# Fitting a nanobody to a charged helix on an acid phosphatase

This site on an acid phosphatase from Xanthomonadales poses a problem of mixed chemistry. Its main helix carries glutamates and lysine, which are costly to pull away from water, interspersed with alanines that offer only small nonpolar patches. A binder has to cover the patches while accommodating the charges.

Target sequence: MNISPLRLKSALLGLTLLVSAAAHADDTPRYLDDAKLHELQTIIAPPSVPGSPEDRADRAVTDRAYAAARGKDEAALAKKEEEFDAFAFARVLGPGFDASKLPHTAALFTEVQKETAKAVKEAKNHWQRDRPCPLDSCHKDPEGDEKNLKKKSYGYPSGHSTRATVFAVLLGKLMPQRTDALAGYARDVGWRRVVRGVHTPQDIFAGRVFGQALAAAFLANPALQKDMEAAEAELTAAGLTAPMGEAKAAMVQ

Starting nanobody: QVKLEESGGGLVQAGGSLRLSCAASGRSSGLKISGWFRQTPGKERELVAAISRSGSFIHYADSVKGRFTISRDNAKSTVYLQMNSLKPEDTAVYYCAAKELYSAETYWGPGTQVTVSS

Computed backbone of the complex, before any changes:
């Protein structure tokens, strides 16, 4: 199908894989259906009881991290990471990891991100844990940069932590030599949500567990396996997977 | 062990055609990504074309687009490179490469010489 680029921006990224179809098909999941996402929302433990010693200790970490980082480079980086997708991992993987050069990889991770966001939204509505509010930050400056992060969603599990974990696991499959660096970056993304004052460590760790479970469910899905094959071939052609080796004469020659 | 063996190289006049074959043997059923690389003396090996096992991804270097076609026959565990409109700058040792999905290890053939005379 040659006209795929004419769909919406996200549909442009779906150009090569989607043949038809009805207008509502853009919201139809490619990998994980609603039943699977619902099943997974309780794989993470219940959050701490509000006001309990565990809850207060957890929130105190965010209070201290937020206060300590105000006006510093880490806080600025945490703010920039509000817009976070799989191509943020170019920071670990290098400038060749660029959506404009990697259409198959971009289409894969756009769909993974969409389905992960839906799973996180449902899990947040199930657990209904309030976000932290360090230094009354969730009530200040209704026109400020932080209002959209604080105002209308629950905190458990963290969306950034969940997405970063899913991306790191899938990218670690595609580039196994980078697995530790990818996992490290994903953890740092999560910590910077604490620095940003919008999550507690408990929210971040739950996002890691949830993201690992989602990544496993993704990897078990046959359509994802096929799209991962195309993405790995694309990344290999771009020189981002295994390094080129020298040819070796066969032992039998 | 997986073994790759190229055939079909040789000497050809400019404007001519050659078809390279890369047969995989041994435990080759897990090979999901295949490609052709080429190398001239003193230069780095460069990608010519790549193909996924399903055929959902195919890539060509800019220098060969429209002249070369990569294909595969999964039943025969064989990958092909049809090279048309050959130019002297296509002269190189051509290597078949393949890897399993999610693997850091790439298998390589011993290479086959392609020489394009003026």
């Amino acid at each position: 199908m040659n006209i795929s680029p004419l769909r919406l921006k996200s549909a442009l990224l779906g150009l090569t894989l989607l043949v038809s179809a009805a207008a509502h098909a853009d919201d139809t999941p490619r990998y994980l259906d609603d039943a699977k996402l619902h099943e997974l929302q309780t794989i993470i433990a219940p959050p701490s009881v509000p006001g309990s010693p565990e809850d207060r200790a957890d929130r105190a970490v965010t209070d201290r991290a937020y206060a300590a980082a105000r006006g510093k480079d880490e806080a600025a980086l945490a703010k920039k990471e509000e817009e976070f997708d799989a191509f943020a991992f170019a920071r670990v993987l290098g400038p060749g990891f660029d959506a404009s050069k990697l259409p198959h990889t971009a289409a894969l991770f756009t769909e993974v991100q969409k389905e992960t966001a839906k799973a996180v939204k449902e899990a947040k509505n199930h657990w209904q844990r309030d976000r932290p509010c360090p230094l009354d930050s969730c009530h200040k400056d209704p026109e400020g940069d932080e209002k959209n992060l604080k105002k209308k969603s629950y905190g458990y599990p963290s969306g950034h932590s969940t997405r970063a974990t899913v991306f790191a696991v899938l990218l670690g499959k595609l580039m196994p030599q980078r697995t530790d660096a990818l996992a490290g970056y994903a953890r740092d993304v999560g910590w910077r949500r604490v620095v940003r004052g919008v999550h507690t460590p408990q929210d971040i760790f739950a996002g890691r567990v949830f993201g690992q479970a989602l990544a496993a469910a993704f990897l078990a899905n046959p359509a994802l396996q096929k799209d991962m094959e195309a993405a790995e071939a694309e990344l290999t052609a771009a020189g981002l997977t295994a390094p080129m080796g020298e040819a070796k004469a066969a032992m039998v020659q | 062990q997986v073994k790759l063996e190229e055939s079909g190289g040789g000497l050809v006049q400019a404007g001519g055609s050659l078809r390279l074959s890369c047969a995989a043997s041994g435990r080759s059923s897990g090979l999901k990504i295949s490609g052709w690389f080429r190398q001239t003396p003193g230069k780095e090996r460069e990608l010519v074309a790549a193909i996924s096992r399903s055929g959902s991804f195919i890539h060509y270097a800019d220098s060969v687009k429209g002249r070369f076609t990569i294909s595969r026959d999964n039943a025969k565990s064989t990958v092909y490179l049809q090279m048309n409109s050959l130019k002297p700058e296509d002269t190189a040792v051509y290597y078949c490469a393949a890897k399993e999905l999610y693997s850091a290890e790439t298998y390589w053939g011993p290479g086959t010489q392609v020489t394009v005379s003026s």

All structures and binding effects here come from computation rather than measurement. Residues are numbered sequentially along each chain, without an antibody numbering scheme. Every edit is to the binder, and each variant is made from and compared with the working design, meaning the best so far.

## The loops along the helix

The I33->L variant's predicted grip on the target is far looser than before. In CDR1, I33 rests against the target's E232 and A233, whereas the leucine variant has no reliable bound structure. Leucine is just as greasy but branches farther from the backbone, so shape probably matters here.

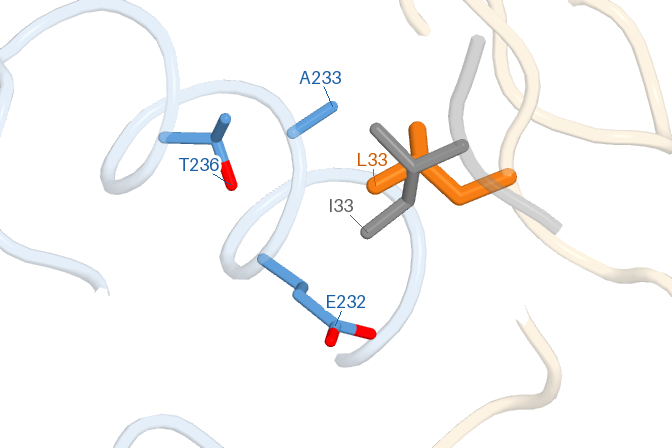
I33->L beside target E232, A233 and T236, with the old side chain gray, the new one orange and target residues blue. Dashes in these pictures mark polar contacts in a single prediction; the text counts only contacts that most of the models share.

Should S54->Y be made, recognition of the target is expected to deteriorate sharply. This CDR2 serine hydrogen-bonds to target E229, including a bond involving backbone. With tyrosine, no convincing complex emerges, perhaps because the ring is too bulky so close to the helix.

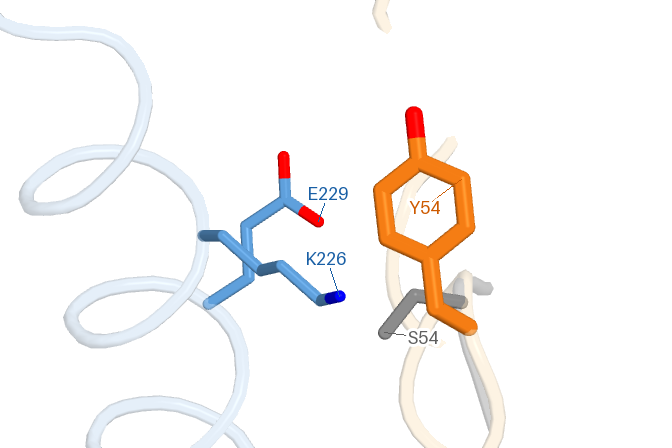
S54->Y near target K226 and E229.

With S52->A + F57->L + L101->V, the binder may well bind much less avidly, according to the prediction. In CDR2, S52 touches target E229, and F57 spreads across H104, A230, A233, E234 and A237. In CDR3, L101 lies against target E229 and E232. Each replacement is smaller, plausibly thinning the packing, but the variant's placement is uncertain and no single edit can be blamed.

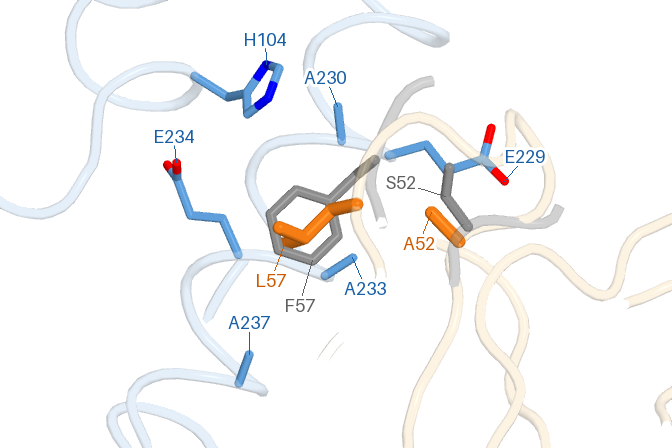
F57->L and S52->A with target H104, E229, A230, A233, E234 and A237.

The S56->Q + F57->E + Y102->Q variant's modelled hold is far weaker, with no dependable binding position. Binder S56 only grazes the target, but the other edits remove aromatic rings. Y102, in CDR3, lies against target K173 and M228 and makes a backbone hydrogen bond with E232. Glutamate at 57 would also bring negative charge toward target E234. Either could contribute, and the variant cannot separate them.

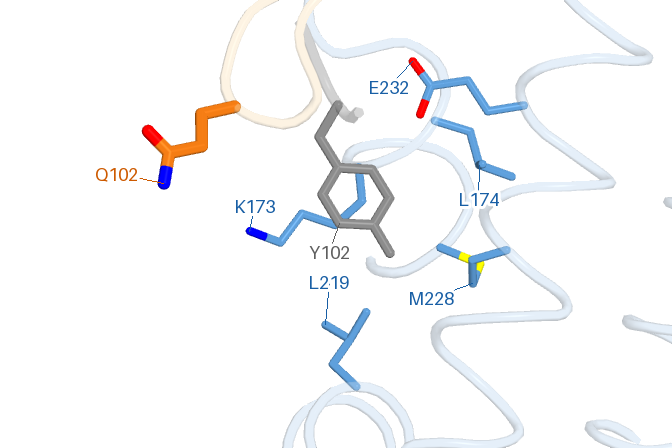
Y102->Q, laid onto the earlier design's pose, with target K173, L174, L219, M228 and E232.

Should L101->N be made, predicted recognition will fall steeply. Leucine's contacts with target E229 and E232 give way to an unresolved binding mode. A polar amide might seem a natural neighbour for glutamates, but their side chains have nonpolar stems, which leucine probably covers better. The starting sequence remains the working design.

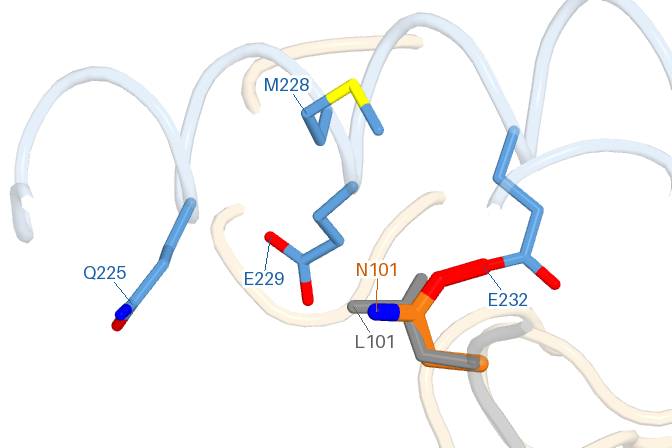
L101->N among target Q225, M228, E229 and E232.

## CDR2 and the surface around target E229

With S52->L, the modelled binder takes hold of the target more avidly. Serine touches only target E229, while leucine also reaches A233. Elsewhere, binder I33 picks up target T236, and binder Y102 settles against E232. In exchange, binder S54 loses its hydrogen bonds to E229 and F57 leaves A230. The added nonpolar packing apparently outweighs those losses, and the edit is carried forward.

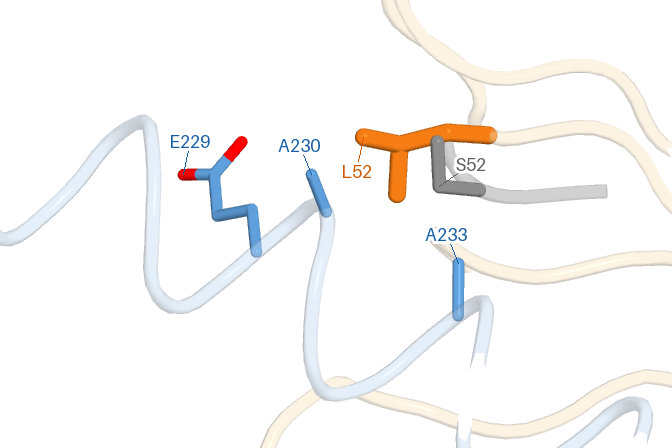
S52->L with target E229, A230 and A233.

The R53->Y variant's computed grip is tighter than before. Arginine makes no lasting contact despite the acidic surface nearby, a reminder that opposite charges do not guarantee a salt bridge. Tyrosine both lies against target E229 and hydrogen-bonds to it. A ring bearing a hydroxyl seems well suited to a glutamate's nonpolar stem and charged tip. Y53 joins L52 in the working design.

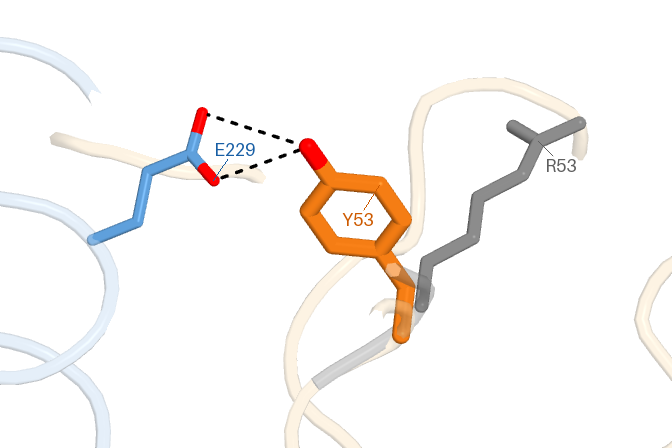
R53->Y beside target E229.

## CDR3 and its neighbours across the interface

Should Y102->K be made, recognition is predicted to suffer badly. In the working design, this tyrosine nestles against target K173, L174, M228 and E232 and keeps its backbone hydrogen bond with E232. The lysine variant cannot be placed with confidence. A flexible chain probably replaces the broad ring poorly, and its charge may be unwelcome near target K173.

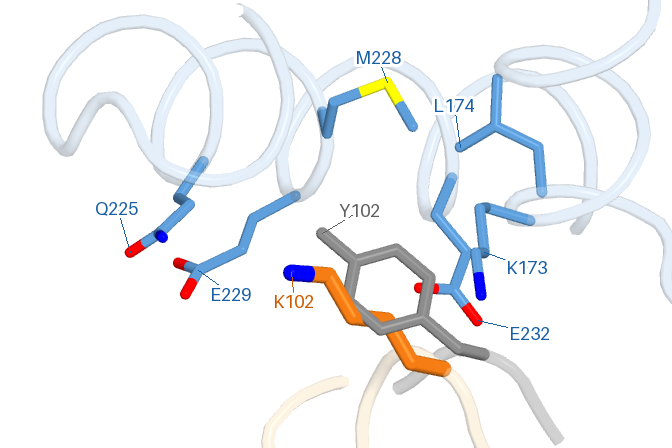
Y102->K among target K173, L174, Q225, M228, E229 and E232.

With L52->T + A104->T + E105->L, the binder is expected to bind less avidly. Threonine at 52 keeps target E229 but loses A233. Binder S54 regains its hydrogen bonds to E229 and binder K32 now touches that glutamate, while binder Y102 stops packing against E232. In CDR3, position 104 only skims the target with either residue, and 105 has no stable contact. The partial return to the serine arrangement suggests that leucine's reach is missed, although this combination cannot prove it.

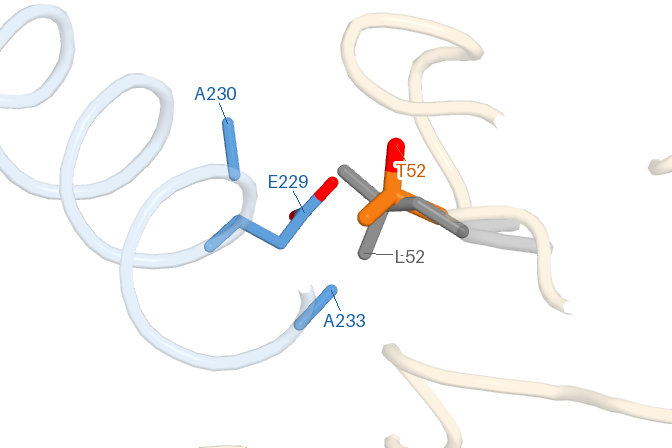
L52->T with target E229, A230 and A233.

The S103->T variant's predicted grip is essentially no tighter or looser than before. Both side chains merely brush target P176 and E232, so the extra methyl group seems to have little to do. The working design keeps serine.

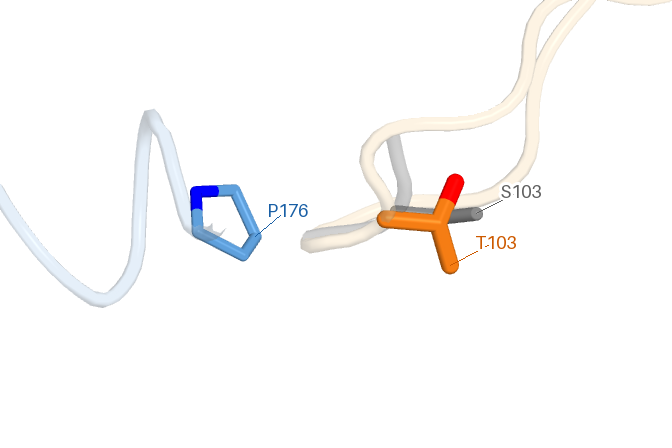
S103->T near target P176.

Should L101->F be made, modelled recognition will deteriorate. Leucine at this stage leans on target E229, and phenylalanine reaches E232 as well, so the contacts do not explain the decline. Together with the asparagine result, it suggests a preference for a medium-sized aliphatic side chain. Leucine stays.

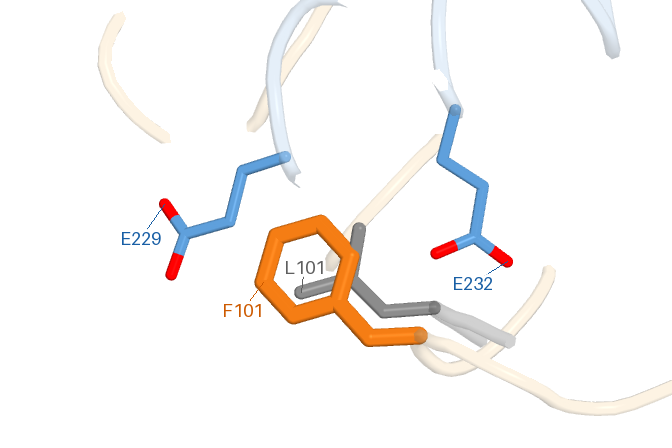
L101->F beside target E229 and E232.

With L52->S + Y53->T + Y102->K, the binder is computed to bind far less avidly, and no trustworthy complex forms. The edits remove the binder's leucine from target E229 and A233, its Y53 ring from E229, and its Y102 ring from the patch around L174. Lysine at 102 already causes a large predicted loss alone, so this says little about the CDR2 edits.

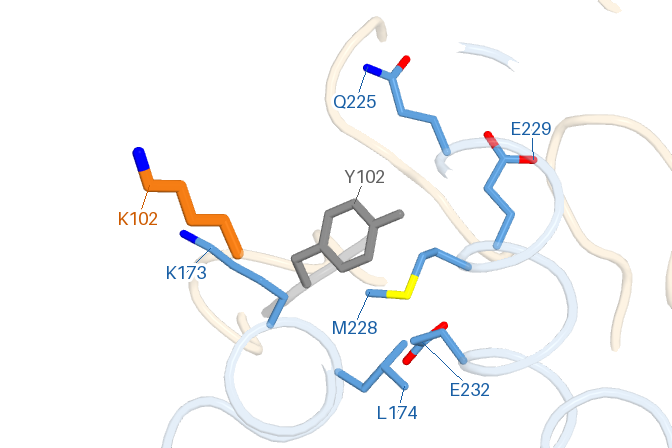
Y102->K among target K173, L174, Q225, M228, E229 and E232.

The Y102->P variant's expected grip is much looser, again without a credible bound arrangement. Proline gives up the aromatic surface facing target K173, L174 and M228. It also constrains the loop and lacks an amide hydrogen, which could disturb the backbone bond with target E232. Loss of the ring is what every replacement here has in common.

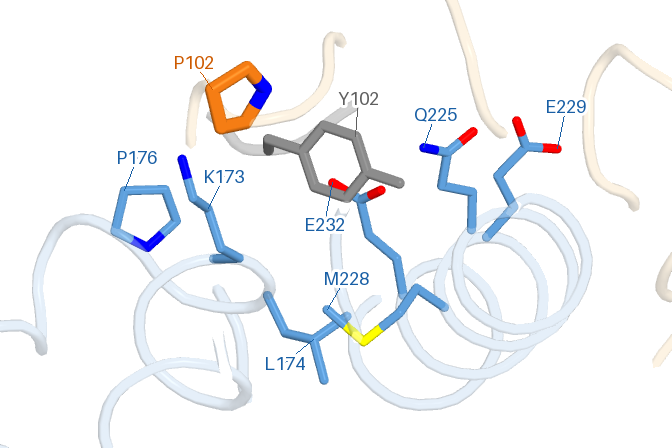
Y102->P among target K173, L174, P176, Q225, M228, E229 and E232.

## The rim of the site

Should S54->D + S56->A + A104->V be made, recognition is predicted to improve. Binder S54 has no persistent contact in the working design, whereas aspartate forms a salt bridge with target K226, though it also sits near the like charge of E229. Binder position 56 still only grazes target H104. Valine at binder position 104 turns alanine's glancing contact into packing against target P176 and Q177. Binder Y53 also gains a hydrogen bond to K226, and L101 regains E232. The salt bridge and the valine are both plausible contributors, but neither is tested alone. All three edits are kept.

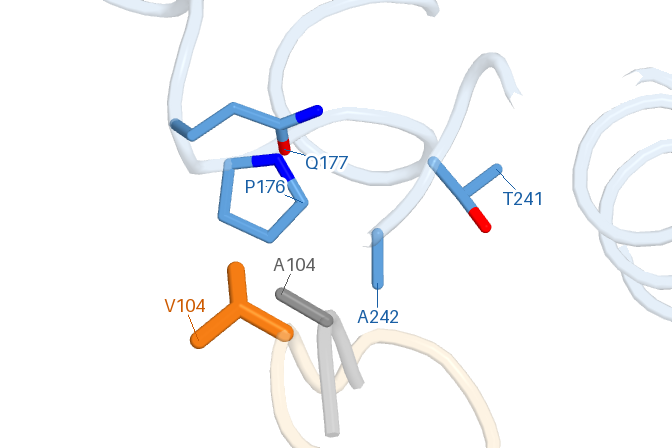
A104->V with target P176, Q177, T241 and A242.

## What this target asks of a binder

The best design overall carries S52->L + R53->Y + S54->D + S56->A + A104->V. It has a confidently modelled interface and is predicted to bind far better than the starting nanobody.

Final sequence: QVKLEESGGGLVQAGGSLRLSCAASGRSSGLKISGWFRQTPGKERELVAAILYDGAFIHYADSVKGRFTISRDNAKSTVYLQMNSLKPEDTAVYYCAAKELYSVETYWGPGTQVTVSS

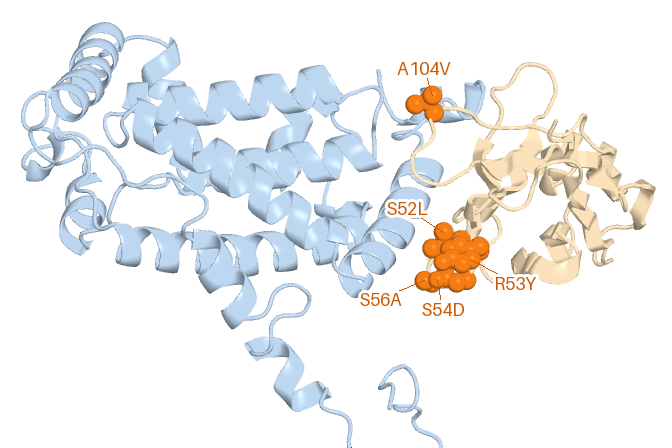
The whole final complex, with the target pale blue, the binder pale orange and side chains that differ from the start shown as orange spheres.

The predictions favor well-fitted nonpolar side chains along the helix. That means isoleucine at binder position 33 against target E232, A233 and T236, leucine at 52 over E229, A230 and A233, and leucine at 101 across E229 and E232. They also favor tyrosine at 53, for packing and hydrogen bonding at target E229, and at 102, against target K173, L174 and E232.

Other features have less direct support. Binder F57 covers target H104, A233, E234 and A237, but is only ever replaced alongside other edits. Binder K99, paired with target E232, and framework L47, on target A237, are never varied. At the rim, aspartate at 54 and valine at 104 are favored as part of a group with alanine at 56.

The predictions argue against leucine at 33, a bulky ring at 54, a short residue at 52, asparagine or phenylalanine at 101, and giving up the ring at 102. Although the helix is acidic, the favored binder meets it mostly with close packing and only a little well-placed charge.